# Fitting a nanobody to a short-chain dehydrogenase

How do you hold on to a protein surface built largely from phenylalanine, methionine, leucine and valine, with polar and charged groups scattered among them? Burying nonpolar atoms is generally favorable, but the shapes have to match, and a polar group pulled out of water needs a new partner. That is the problem posed by our target, a short-chain dehydrogenase from the Bacteroidota/Chlorobiota group.

Here is the target sequence: MGVVWITGASRGIGFATTEKFLSNGWQVVVLTRAIEKLEPLIEEYQGQLHICKLDLIQLDKVQLPNLPVDILINNAGALVNKPLSQVSIADLHKSYGVNVFGPYLLIQKLLPQFTEKAHIVNISSVGGIQGSLKFAGLSAYSSAKGAMNVLTECLQAEFEQETQWSFNALALGAVQTEMLKEAFPGLQAPLQPEQLSPFIFMFATTAHLVMRGKVLPVSMSTP

And here is our starting binder, a nanobody: DVQLVESGGGLVQAGGSLRLSCAASGFTLDEYFMYWGRQAPGKGREWVSGIIWPVGTTAYAKSVKGRFTISRDNAKNTLYLQMNNLKPEDTALYYCARVEGGPNPKEYWGQGTQVTVSS

Structure prediction before any mutation:
Amino acid sequence: MGVVWITGASRGIGFATTEKFLSNGWQVVVLTRAIEKLEPLIEEYQGQLHICKLDLIQLDKVQLPNLPVDILINNAGALVNKPLSQVSIADLHKSYGVNVFGPYLLIQKLLPQFTEKAHIVNISSVGGIQGSLKFAGLSAYSSAKGAMNVLTECLQAEFEQETQWSFNALALGAVQTEMLKEAFPGLQAPLQPEQLSPFIFMFATTAHLVMRGKVLPVSMSTP
Amino acid sequence: DVQLVESGGGLVQAGGSLRLSCAASGFTLDEYFMYWGRQAPGKGREWVSGIIWPVGTTAYAKSVKGRFTISRDNAKNTLYLQMNNLKPEDTALYYCARVEGGPNPKEYWGQGTQVTVSS
């Protein structure tokens, strides 16, 4: 039975993905600041769910569980939607801190626990892809997700010759999450987290057999 | 019984096109990660293109992106690979695969169909 580690698991995509892995018999380690929504899952999935209440910027001060990492899903994110002229330094620290530094430092800290064929999945955005359509107000967010995409490629290149680890990014479009609602009130996204979590589960548990160093745009269409 | 049967290969001139088919039986195609791989003589297996349910997201190896298109027909339980602008480097045995997920995923693949591109 495999062990998956998930950040940002208390709501949205991260919560739906946590439920999907639990219902499929995986052990799940969640790294989250808020635990209330996860508490009913502790009772339902006794012994499978391990909760680490923490802020990712304080990883150097925290002892993480000594469990293997078969899969790491870097899902925690922060969306800043402001005109360039109004983006503060605090907004930039939030955007890059959560979207870039968090995944970077977590991967670094967990290196000794990665299993032979560990799969690192970075939850990114289509807005971070070179040449994709960009939206006014998202420069801090989209540039941070662009950095995450490049980080994914860089880490694969670094470990390609010495490990069988796989680093991939899923560049998502709009998903109906609490984060999206806070940033774009009234916007209706075409995809619910519960529709996306089966895809993330399948990707995380299968795709590293043949995919490494990929930034994969996630499509709504079924061909 | 799980079965994957590839067809549509053959000899084609450089710059030409072929469409490969993979008929699946014994399982529902759209419940699994399916991919096309290829193996040139004296070389290891190379991943070519995949399609991932339930969203139907497609991905391509860099060497074929923009020239090859993966698709599926759920009613016929069949996976396709449309190959355009073929090059001699595309010469290989092409096979489709189904992946069983887990920490150590396993693949099931067919016998393949030969594609030969002459210069």
């Amino acid at each position: 039975m495999g062990v998956v580690w998930i950040t940002g698991a208390s709501r949205g995509i991260g919560f739906a993905t946590t439920e999907k892995f639990l219902s499929n018999g995986w052990q799940v380690v969640v790294l989250t600041r808020a635990i209330e929504k996860l508490e009913p899952l502790i009772e339902e999935y006794q012994g499978q769910l391990h909760i680490c209440k923490l802020d990712l910027i304080q990883l150097d001060k925290v002892q993480l569980p000594n469990l293997p990492v078969d899969i790491l899903i870097n899902n925690a994110g922060a969306l800043v939607n402001k005109p360039l002229s109004q983006v503060s330094i605090a907004d930039l620290h939030k955007s890059y801190g959560v979207n870039v530094f968090g995944p970077y430092l977590l991967i670094q800290k967990l290196l000794p626990q990665f299993t032979e064929k560990a799969h690192i999945v970075n939850i990114s955005s289509v807005g971070g892809i070179q040449g994709s359509l960009k939206f006014a107000g998202l420069s801090a967010y989209s540039s941070a997700k662009g950095a995450m995409n490049v980080l994914t490629e860089c880490l694969q290149a670094e470990f390609e010759q010495e490990t069988q680890w796989s680093f991939n990014a899923l560049a998502l479009g709009a998903v109906q999450t609490e984060m999206l609602k806070e940033a774009f009130p009234g916007l209706q996204a075409p995809l619910q987290p519960e529709q996306l979590s089966p895809f993330i589960f399948m990707f995380a548990t299968t795709a590293h057999l043949v995919m490494r160093g990929k930034v994969l745009p996630v499509s709504m269409s079924t061909p | 019984d799980v079965q994957l049967v590839e067809s549509g290969g053959g000899l084609v001139q450089a710059g030409g096109s072929l469409r490969l088919s993979c008929a699946a039986s014994g399982f529902t195609l759209d419940e699994y990660f399916m991919y096309w791989g290829r193996q040139a003589p004296g070389k290891g297996r190379e991943w070519v293109s995949g399609i991932i349910w339930p969203v139907g997201t497609t991905a391509y190896a860099k060497s074929v992106k923009g020239r090859f298109t993966i698709s599926r027909d759920n009613a016929k339980n069949t996976l396709y690979l449309q190959m355009n602008n073929l090059k001699p480097e595309d010469t290989a045995l092409y096979y489709c695969a189904r992946v069983e997920g887990g920490p150590n995923p396993k693949e099931y693949w067919g016998q393949g169909t030969q594609v030969t591109v002459s210069s």

Every structure and binding outcome we discuss is computed, and none is measured. Numbering runs sequentially along each chain, without an antibody numbering scheme. At each step we compare a variant with the parent sequence, meaning the best design so far.

## 1. P54->F

We begin in CDR2 with P54->F, which is predicted to destabilize the complex severely. The binder's proline rests against target P198 and F199, whereas the phenylalanine variant cannot be placed reliably. A large ring may not fit against this helix, or the loop may need proline's rigidity.

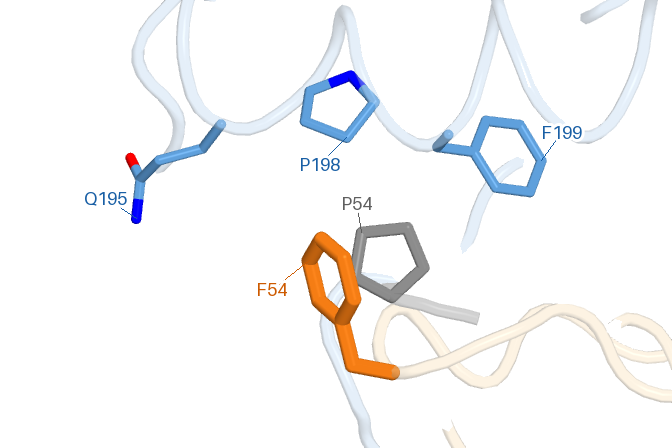
P54->F laid onto the parent's pose near target Q195, P198 and F199, with the old side chain gray, the new one orange and target residues blue. Here and below, any dashes link polar atoms that lie close in one sampled model; the text goes by what most predictions agree on, which may be fewer bonds.

## 2. I52->V

With I52->V, computed binding goes down. Isoleucine reaches a nonpolar cluster formed by target F199, M202 and F203. Valine is only one carbon smaller, yet the binding arrangement becomes uncertain, suggesting that this parent sequence has little packing to spare.

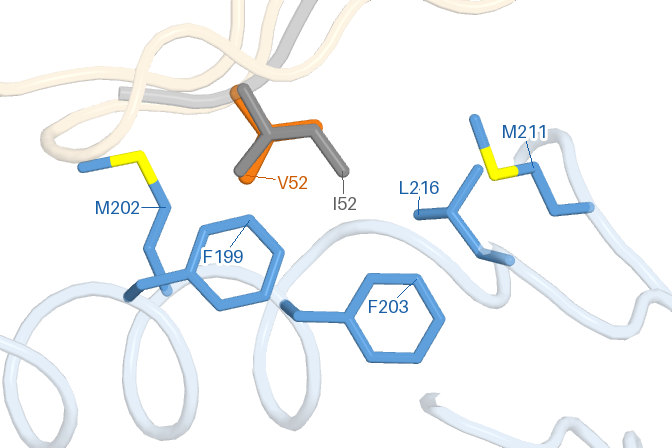
I52->V among target F199, M202, F203, M211 and L216.

## 3. F33->H

Moving to CDR1, F33->H is expected to give a far weaker binder. Phenylalanine lies across target M202, T206, A207, V210 and M211, and with histidine no dependable complex emerges. The smaller, more polar ring is probably a poor match for this mostly hydrophobic patch.

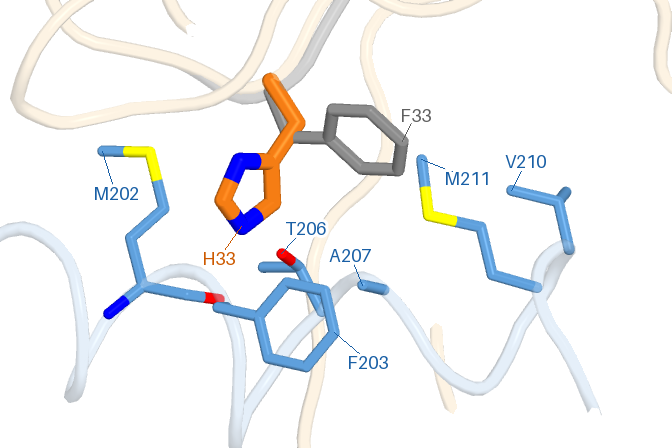
F33->H laid onto the parent's pose, beside target M202, T206, A207, V210 and M211.

## 4. W53->L and A59->D

This step pairs W53->L with A59->D in CDR2, and computed binding goes up. Tryptophan leans on target M202, while leucine only grazes that residue and F199. Alanine hardly reaches target M211 and L216, but aspartate meets L216 and K214 and forms a salt bridge with the lysine. Elsewhere, binder T57 loses its hydrogen bond to the backbone of target S219.

The charge pair is a plausible source of the gain, although this step cannot separate the edits. Both enter the parent sequence.

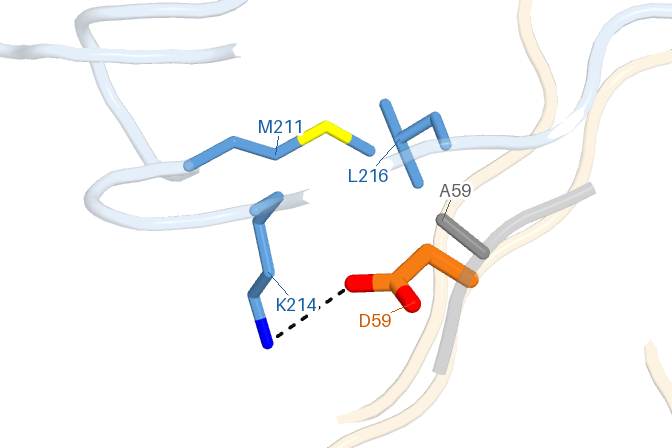
A59->D beside target M211, K214 and L216.

## 5. P103->E

In CDR3, P103->E sends computed binding sharply down. Proline nestles against target G2, W26 and D70, and the glutamate variant has no trustworthy placement. We may be paying both for loosening the loop and for bringing a negative charge toward the target's aspartate.

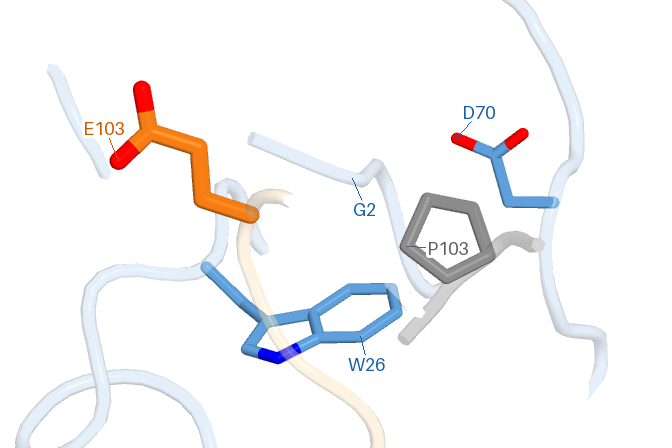
P103->E laid onto the parent's pose, near target G2, W26 and D70.

## 6. I51->W and E107->Y

Together, I51->W in CDR2 and E107->Y in CDR3 are predicted to destabilize the complex greatly. In the parent sequence, I51 just brushes target P223, and E107 lies against target L209. Where the variant sits is unclear. The bulky rings could crowd the interface or disturb the nanobody itself, and we cannot blame either individually.

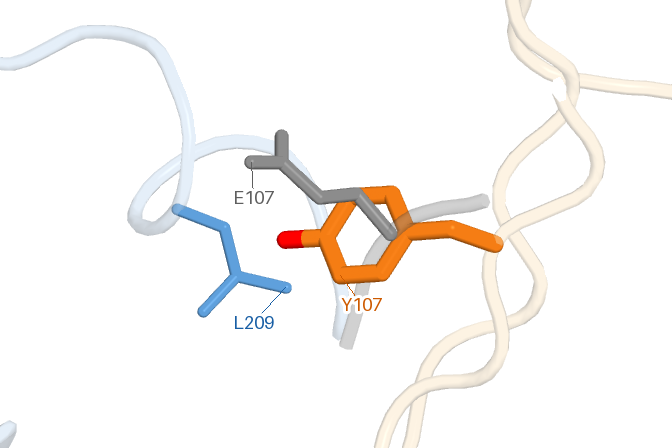
E107->Y next to target L209.

## 7. P105->M and K106->L

The variant carrying P105->M and K106->L, both in CDR3, is expected to be a much weaker binder. Proline fits against target H208 and L209, while lysine only skims L209. The new contacts cannot be assigned with confidence. Losing a well-seated, rigid proline is a tempting explanation, but the lysine edit may also contribute.

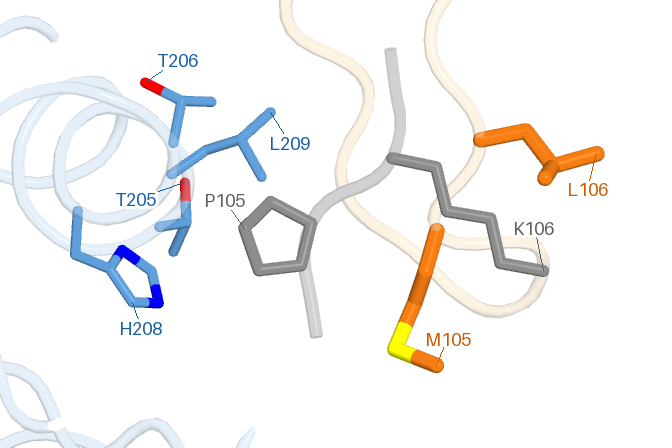
P105->M and K106->L laid onto the parent's pose, with target T205, T206, H208 and L209.

## 8. T57->V

Back in CDR2, T57->V is predicted to stabilize the complex. Valine keeps threonine's contacts with target F199 and L216 and adds V218. Binder G56 also gains a backbone-to-backbone hydrogen bond with target S219, while binder F33, I52 and P54 lose contact with target M202, M211 and P198, respectively.

Recall that threonine's own hydrogen bond is already gone in this parent. Exchanging its hydroxyl for a methyl group probably suits the nonpolar surroundings while preserving the shape. We carry V57 forward.

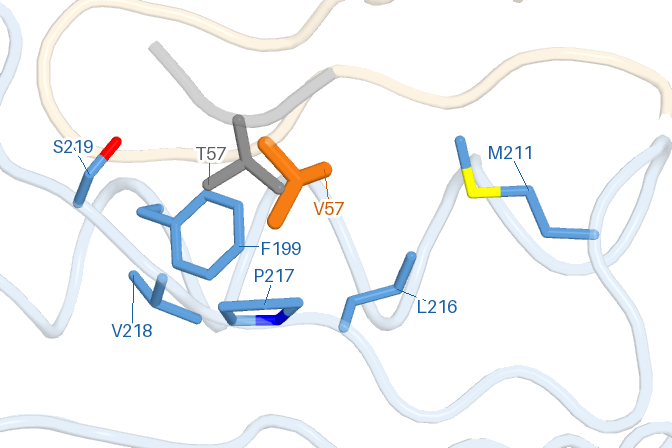
T57->V with target F199, L216, V218 and S219.

## 9. K106->M

Now take K106->M in CDR3, for which computed binding falls. Both side chains make only glancing contact with target L209. Elsewhere the variant actually gains contacts, between binder I51 and target P223 and between binder P54 and target P198 and F199. The contacts do not explain the loss, and lysine stays.

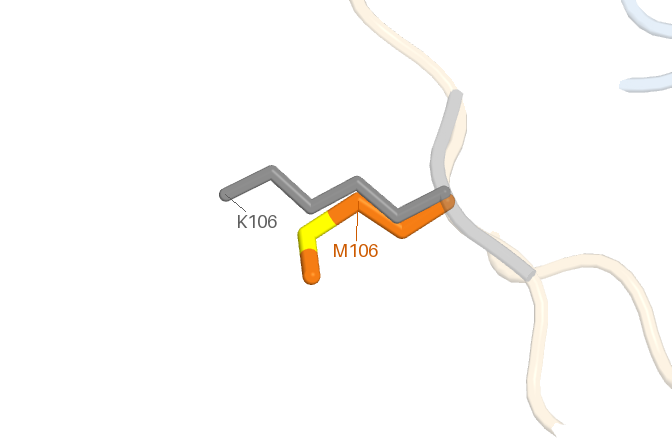
K106->M, with no target residue close enough to be drawn.

## 10. V55->L

The CDR2 edit V55->L yields what is expected to be a stronger binder. Valine touches target L191 and F199, whereas leucine keeps only F199, and the hydrogen bond from binder G56 to target S219 disappears. In return, binder I52 regains target M211, and binder P54 settles against target P198 and F199.

The benefit may therefore come from how the whole loop sits. L55 joins the parent sequence.

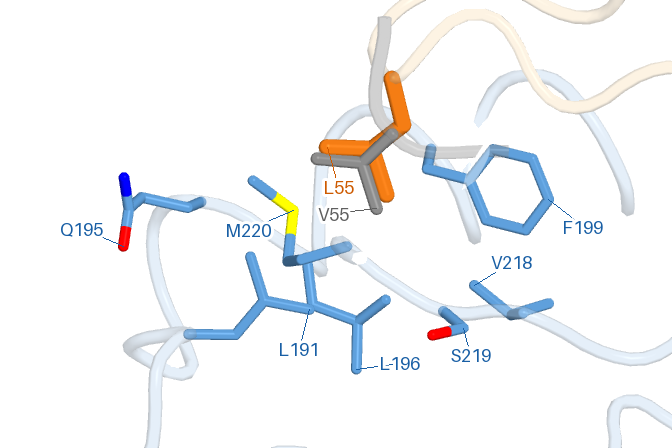
V55->L near target L191, F199, S219 and M220.

## 11. Y35->K

With Y35->K in CDR1, computed binding drops steeply. Tyrosine covers target V210, and the lysine variant finds no well-defined binding position. A flexible, charged chain is probably a poor substitute for an aromatic face against valine, since burying a charge means stripping away its water.

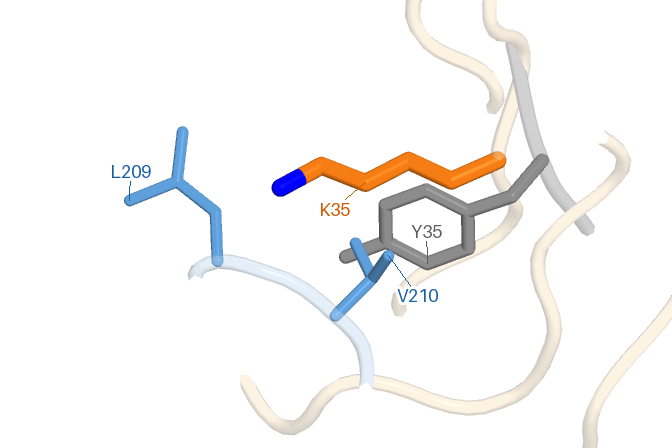
Y35->K beside target L209 and V210.

## 12. L53->W

L53->W restores the starting tryptophan and leaves computed binding about the same. Either residue makes only marginal contact with target M202, and we keep leucine. This points toward A59->D as the useful edit in step 4, with the caution that the surrounding loop has changed since then.

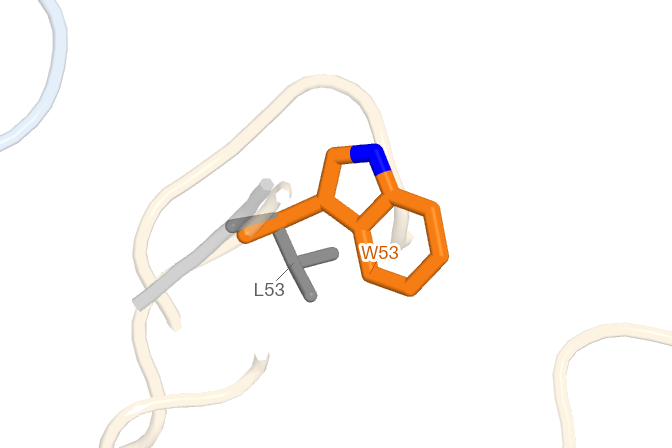
L53->W, with no target residue near enough to be drawn.

## 13. I52->V

We return to I52->V on the current parent sequence, and the predicted stability of the complex is essentially unchanged. Valine retains target F199, M202 and F203 but gives up M211. Compare that with the loss in step 2: the intervening CDR2 edits may now support the loop well enough to tolerate a smaller side chain. Isoleucine remains.

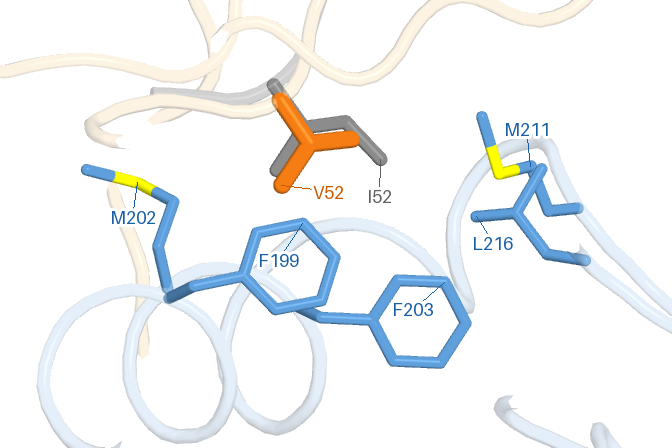
I52->V with target F199, M202, F203, M211 and L216.

## 14. D59->R

D59->R reverses a charge in CDR2 and is predicted to destabilize the complex strongly. Both side chains contact target M211 and L216, but aspartate's salt bridge with target K214 gives way to a positive charge close to that lysine. Because the nonpolar contacts survive, the switch from attraction to repulsion is the likely cause.

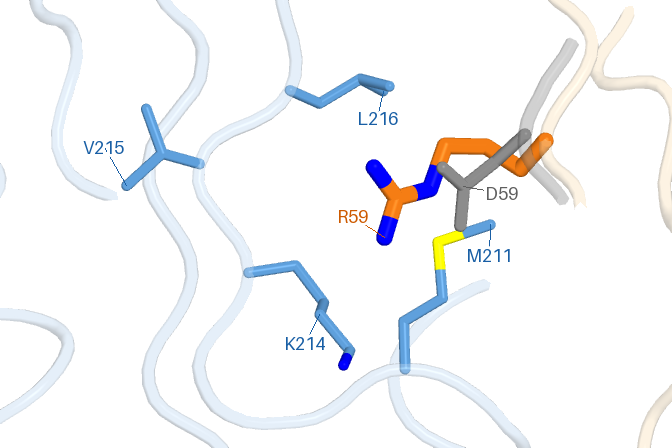
D59->R beside target M211, K214 and L216.

## 15. E31->D and P103->E

Combining E31->D in CDR1 with P103->E in CDR3 is expected to make a far weaker binder. Either acid at position 31 scarcely reaches target M202. Glutamate at 103 contacts target M1 and G2 and hydrogen bonds to their backbone, but abandons proline's contacts with W26 and D70. Binder I52 also loses target M202, and binder E107 loses target L209.

Since P103->E alone is very costly in step 5, it probably dominates here, despite the new hydrogen bonds. Neither edit is kept.

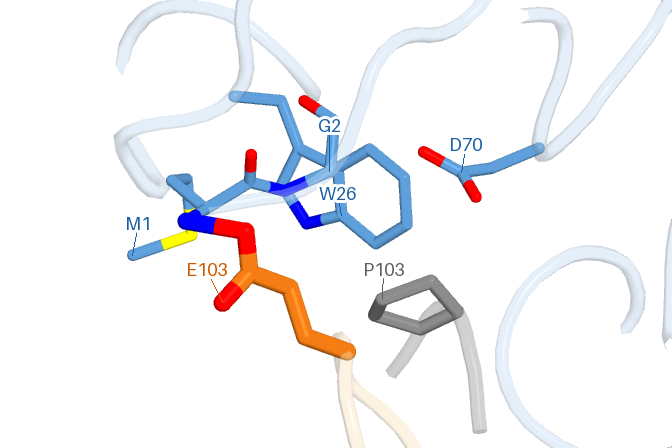
P103->E with target M1, G2, W26 and D70.

## What this target asks of a binder

The best design overall is the one from step 10, carrying W53->L, V55->L, T57->V and A59->D, all in CDR2. It is expected to be a much stronger binder than the start, and its interface is modelled with confidence.

Here is its sequence: DVQLVESGGGLVQAGGSLRLSCAASGFTLDEYFMYWGRQAPGKGREWVSGIILPLGVTDYAKSVKGRFTISRDNAKNTLYLQMNNLKPEDTALYYCARVEGGPNPKEYWGQGTQVTVSS

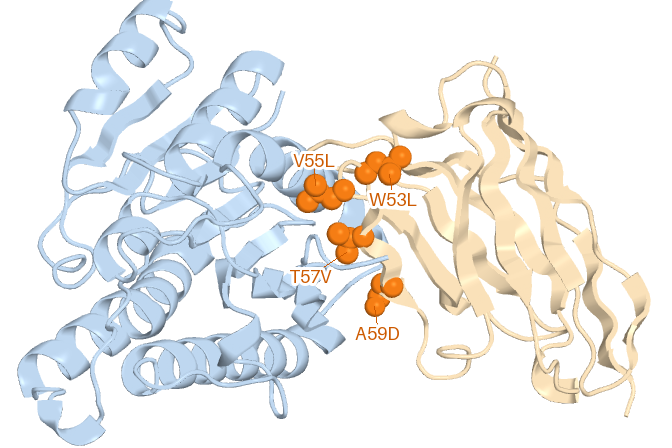
The whole final complex, with the target pale blue, the binder pale orange and side chains that differ from the start as orange spheres.

The predictions favor a hydrophobic center. Binder F33, Y35 and the framework residue W47 gather aromatic rings around target V210, although W47 is never varied here. Binder I52, P54, L55 and V57 surround target F199 with nonpolar side chains of modest size. Beside this patch, they favor aspartate at binder position 59, facing target K214.

In CDR3, the predictions favor the loop as it stands, with P103 against target W26, P105 against target H208 and L209, and G102 making a backbone hydrogen bond to target T205. Of these, only P103 is tested alone.

There appears to be some freedom at binder position 53 and, in the later parent sequence, at 52. The edits to avoid, by these predictions, are phenylalanine at 54, polar or charged replacements for the rings at 33 and 35, a positive charge at 59, glutamate at 103 and, for less clear reasons, methionine at 106.